Shaping a minibinder against an ArsR family regulator

The starting design is a 68-residue minibinder that lays its second and third helices against an ArsR family transcriptional regulator from Gammaproteobacteria.

Target: MSADKFFKCLADETRLRCLALLYSRDALCVCDLTEALETSQPKISRHLAQLRACDLVSDHREGQWVFYRLHPDLAPWQLNVLNSTHAALASKLTFREDLRRLEAAEYRKPATRCP

Starting binder: MESSPEEVEEALRRLRRPLREVFPENGVSESERIAFYALARALLRIGMGPEEVRRIVERAVRQMSEDR

The binder's A35, F36, L39, A60 and M64 surround the target's F7. Binder I46 and M48 meet target L89, E52 pairs with target K92, and Q63 and D67 lie along the target helix bearing W77, N80 and V81.

All structures and binding changes here are computed predictions, not measurements. Each variant is built on the best design so far and compared with it, and only improvements are kept.

Does E52R affect how the binder binds the target?

Result: It seems to: predicted binding weakens sharply. E52, on the third helix, forms a salt bridge with target K92, whereas arginine only rests against A88. Replacing the lysine's partner with another positive charge probably explains the loss.

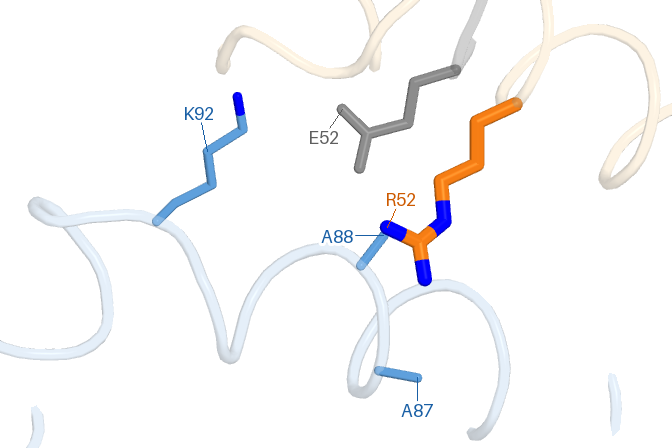
E52R near target A87, A88 and K92, with the old side chain gray, the new one orange and target residues blue. Throughout, dashed lines are the polar contacts of just the one model drawn; a bond that most other predictions lack is treated as absent in the text.

Rate F36W/Q63L: helps, hurts, or neutral?

Result: It hurts the prediction badly. Tryptophan keeps position 36 against target F7. Leucine at 63 touches W77 and N80 but loses glutamine's hydrogen bond to the V81 backbone. The larger ring may fit poorly, but the two substitutions cannot be separated here.

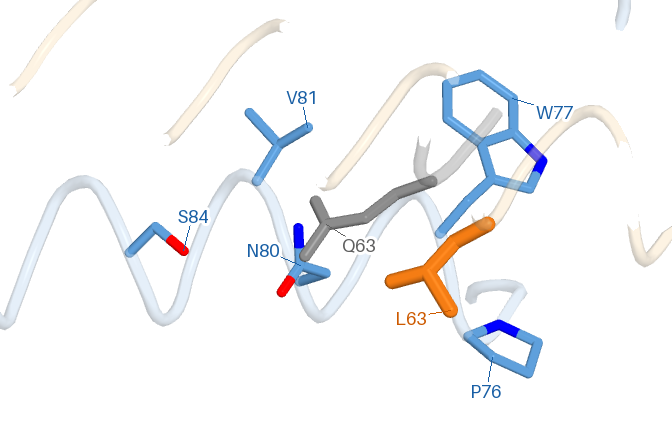
Q63L beside target W77, N80, V81 and S84.

How would you characterise the impact of F36H on the bound state?

Result: The modelled bound state is strongly destabilised. F36 lies against target F7, and with histidine the binder has no reliable placement, so new contacts cannot be read. A more polar ring probably suits this hydrophobic spot poorly.

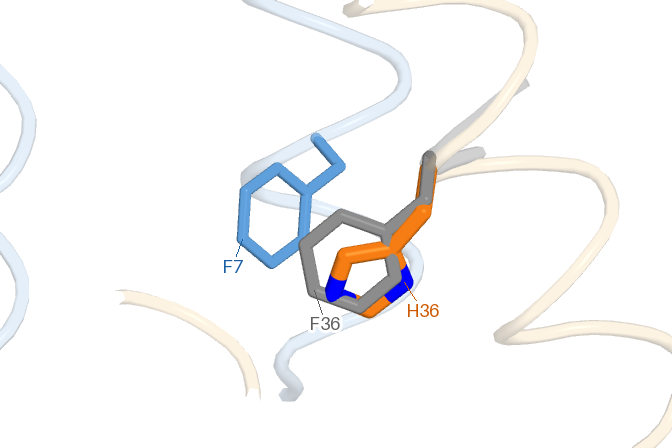
F36H with target F7.

Is it correct to say that D67A outperforms the best design so far?

Result: Correct; it is predicted to bind better and is carried forward. Both aspartate and alanine touch target W77 from the end of the third helix. Alanine removes a charge beside the aromatic ring and favors helix formation, either of which could explain the gain.

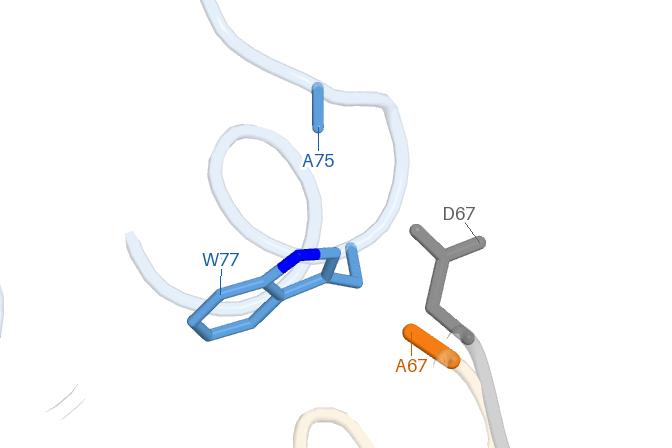
D67A near target A75 and W77.

Tell me whether L39I affects binding.

Result: It seems to: computed binding is much weaker. In the current design, L39 reaches target F7, L10, A11 and L16. Isoleucine keeps all but L16, and binder I46 and A60 lose their hold on target L16 and V81, respectively. Branching close to the backbone may fit this central site poorly.

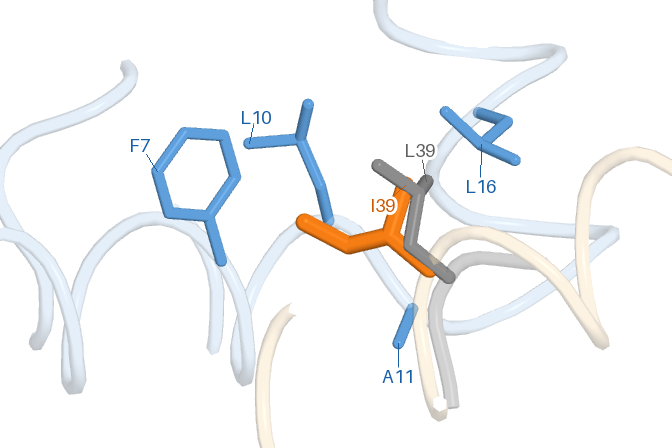
L39I among target F7, L10, A11 and L16.

Does Q63A help, hurt, or leave things as they are?

Result: It is predicted to be neutral. Glutamine touches target N80 and V81, while alanine touches W77 instead. The glutamine thus appears dispensable, suggesting that its removal alone does not explain the F36W/Q63L result.

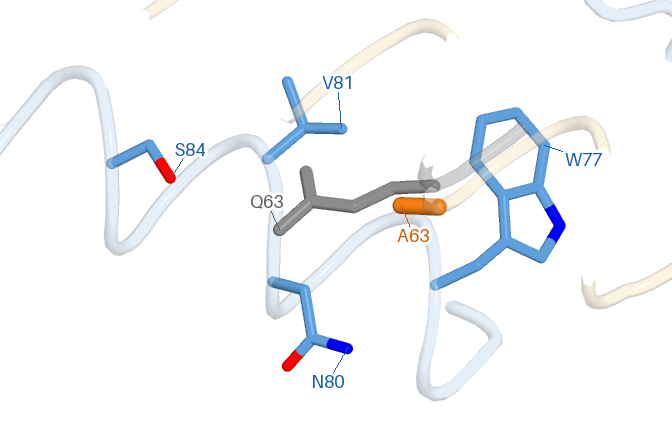
Q63A beside target W77, N80, V81 and S84.

What does L39F/M64V do to the bound state?

Result: The modelled bound state is stabilised, and both substitutions are carried forward. Phenylalanine keeps target F7 and L10, gives up A11 and L16, and reaches V81. Valine retains methionine's contacts with A3, F7 and W77. The ring may bridge the target's helices better, though neither substitution is tried alone. Evidently, contact between position 39 and L16 is not essential.

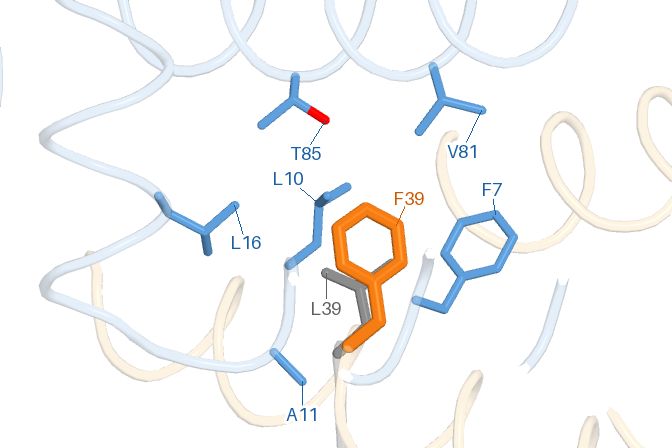
L39F among target F7, L10, A11, L16, V81 and T85.

Is it correct that A42T/M48L outperforms the best design so far?

Result: Incorrect; predicted performance is on par. Threonine at 42 adds target E13 to alanine's contacts with A11 and D12. In the binder's loop, leucine at 48 keeps A88 and L89 and trades T85 for K92. Both sites seem to tolerate modest changes in shape.

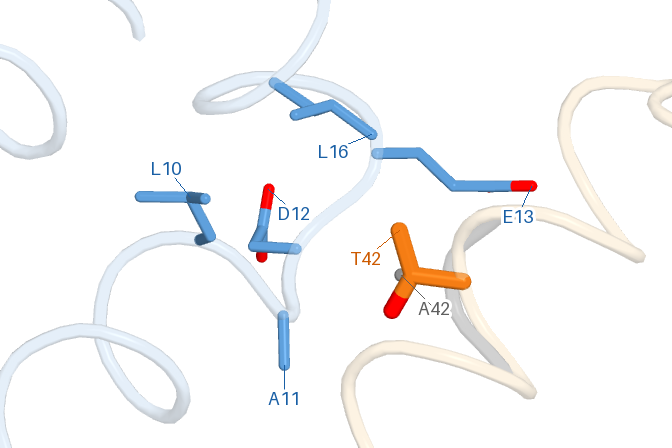
A42T near target A11, D12 and E13.

Does E2R/I46L change how the binder binds?

Result: It doesn't appear to in the prediction. E2 only grazes target T94, and arginine finds no lasting partner. Leucine at 46 keeps isoleucine's contacts with E13, R17 and L89 and adds L16, with no evident benefit.

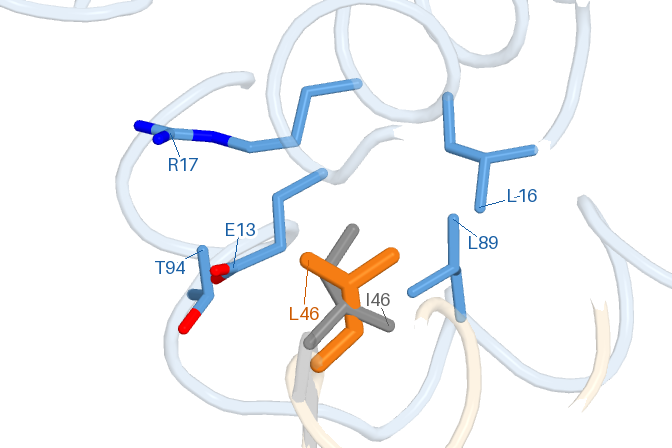
I46L among target E13, L16, R17 and L89.

Rate I46L/Q63A: helps, hurts, or neutral?

Result: Neutral, as modelled. Leucine again adds target L16, while alanine gives up N80 and just brushes W77. A gain at one site could be masking a loss at the other, which this pair cannot reveal.

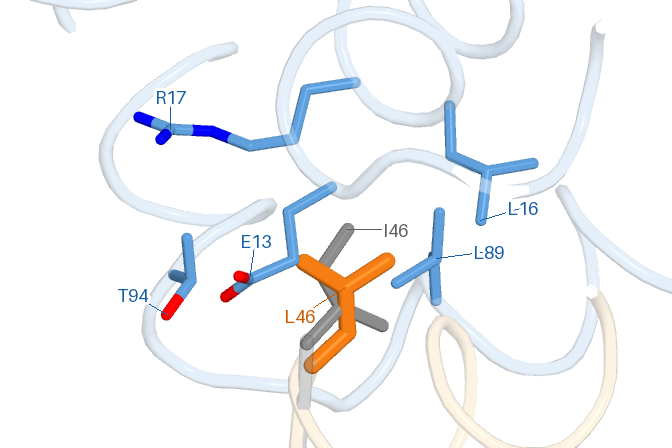
I46L with target E13, L16, R17 and L89.

How would you describe the effect of F36L/M48L on the bound state?

Result: The computed bound state is essentially unaltered. Leucine at 36 still meets target F7, and leucine at 48 holds A88 and L89 while losing T85. Alongside the histidine and tryptophan variants, this suggests that position 36 needs a moderately sized hydrophobic group, not necessarily a ring.

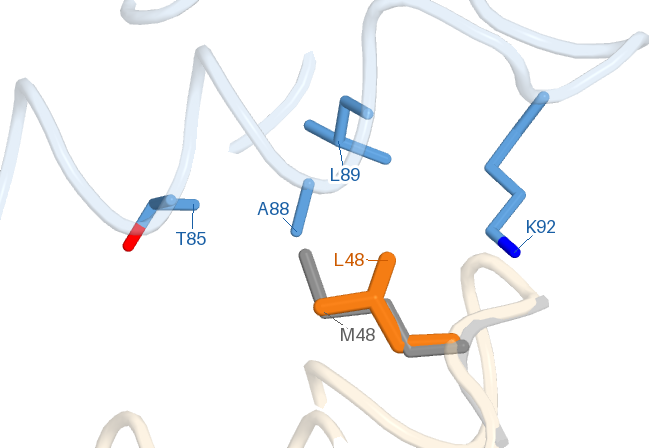
M48L beside target T85, A88, L89 and K92.

Would it be correct to say that S4T/I46L beats the best design so far?

Result: Incorrect; the two are predicted to bind similarly. Binder position 4, in a loop, makes no persistent contact as serine or threonine. Leucine at 46 once more extends the same hydrophobic contact to target L16.

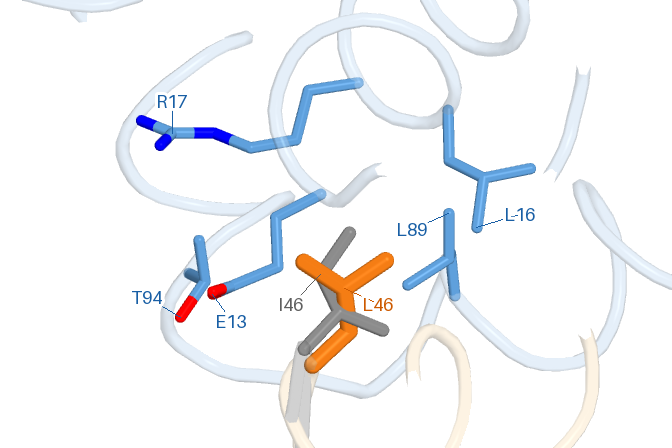
I46L near target E13, L16, R17 and L89.

Tell me whether S31E/I34T affects binding.

Result: It doesn't appear to change predicted binding. Glutamate stays against target D4 but loses serine's hydrogen bond to it, and neither residue at 34 steadily engages the target. One acid beside another might be expected to hurt; perhaps water screens the charges at this end of the interface.

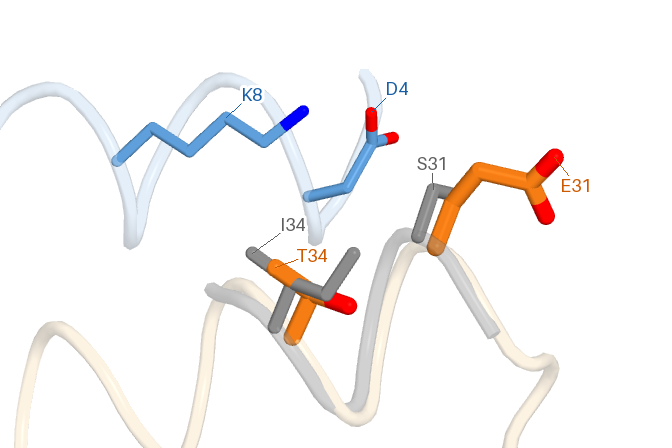
S31E and I34T with target D4 and K8.

Is A42T/I56L helpful, harmful, or neutral?

Result: Neutral, by prediction. Threonine adds contact with target E13 and a hydrogen bond to the A11 backbone. Leucine at 56 settles against T85, where isoleucine only skims S84, T85 and A88. Binder F39 loses target V81, however, which may offset these additions.

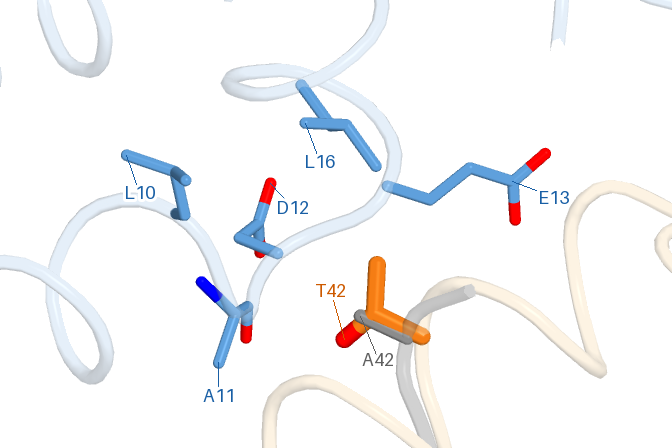
A42T beside target A11, D12 and E13.

What is the impact of I46L alone on the bound state?

Result: The modelled bound state is about as stable as before. Leucine adds target L16 to E13, R17 and L89, and binder R45 now touches E13. Either hydrophobic isomer seems to serve at this end of the second helix.

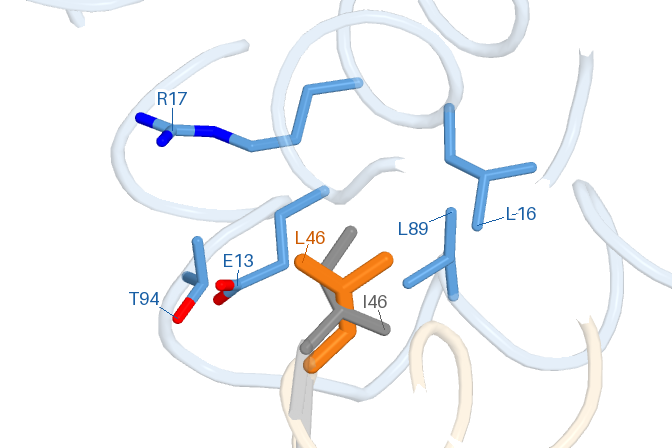
I46L and target E13, L16, R17 and L89.

Is it correct that Q63A, made alone with F39 and V64 now in place, outperforms the best design so far?

Result: Incorrect; computed performance is again on par. Alanine trades contact with target N80 for a faint touch on W77. Since each substitution is neutral alone, I46L/Q63A probably concealed no trade-off.

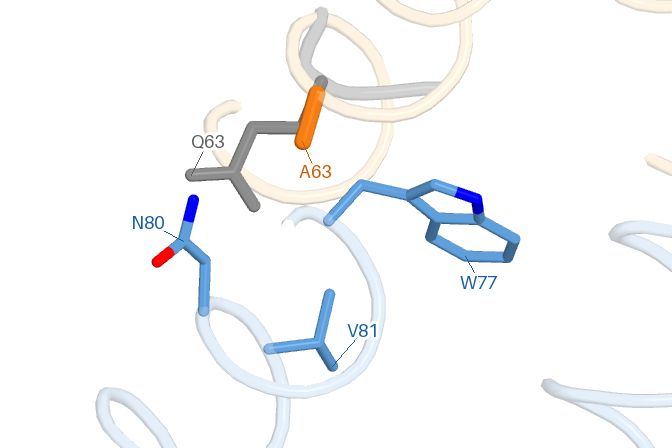
Q63A near target W77, N80 and V81.

Does E2D/G47L affect how the binder binds the target?

Result: It doesn't appear to, as modelled. Aspartate loses the glancing contact with target T94. Where G47 only brushes K92, leucine covers A88, L89 and K92, but binder M48 loses A88 and L89. One loop residue seems simply to take over from its neighbor.

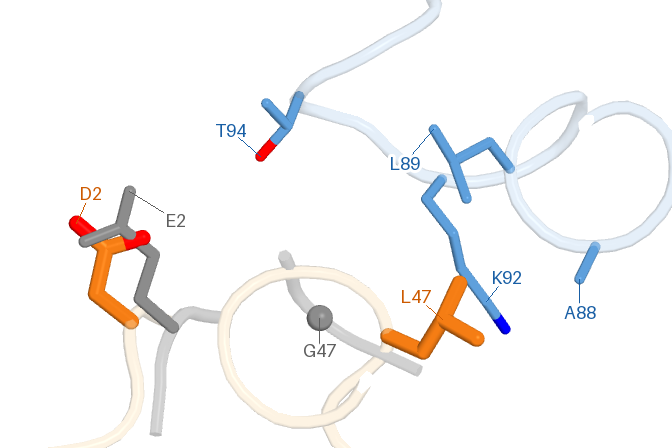
G47L and E2D with target A88, L89, K92 and T94.

The best design overall carries L39F/M64V/D67A. Its interface is modelled with confidence, and it is predicted to bind better than the start.

Final binder: MESSPEEVEEALRRLRRPLREVFPENGVSESERIAFYAFARALLRIGMGPEEVRRIVERAVRQVSEAR

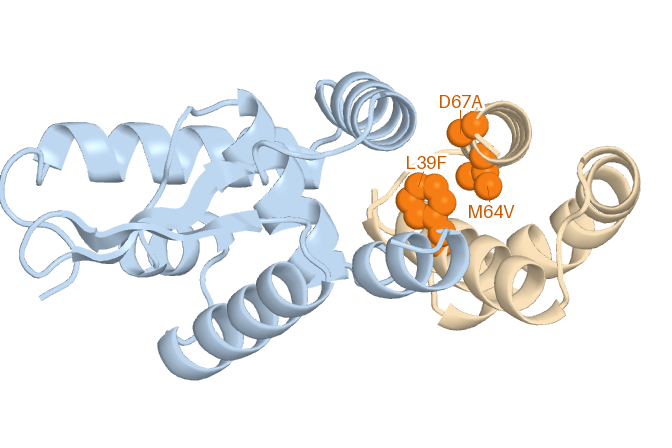
The final complex, with the target pale blue, the binder pale orange and side chains changed from the start as orange spheres.

What does this target want from a binder? The predictions favor a hydrophobic cluster around target F7: phenylalanine or leucine at binder position 36, phenylalanine at 39 paired with valine at 64, and the untested alanines at 35 and 60. They also favor alanine over aspartate at 67, beside target W77, and glutamate at 52, opposite K92. Hydrophobic residues at 46 and 48 cover target L89 with some freedom of shape, while position 63 can do without its glutamine.

The substitutions to avoid, on these predictions, are arginine at 52, histidine at 36, isoleucine at 39 and the F36W/Q63L pair. Extra contacts around positions 42, 46 and 47 bring no computed gain.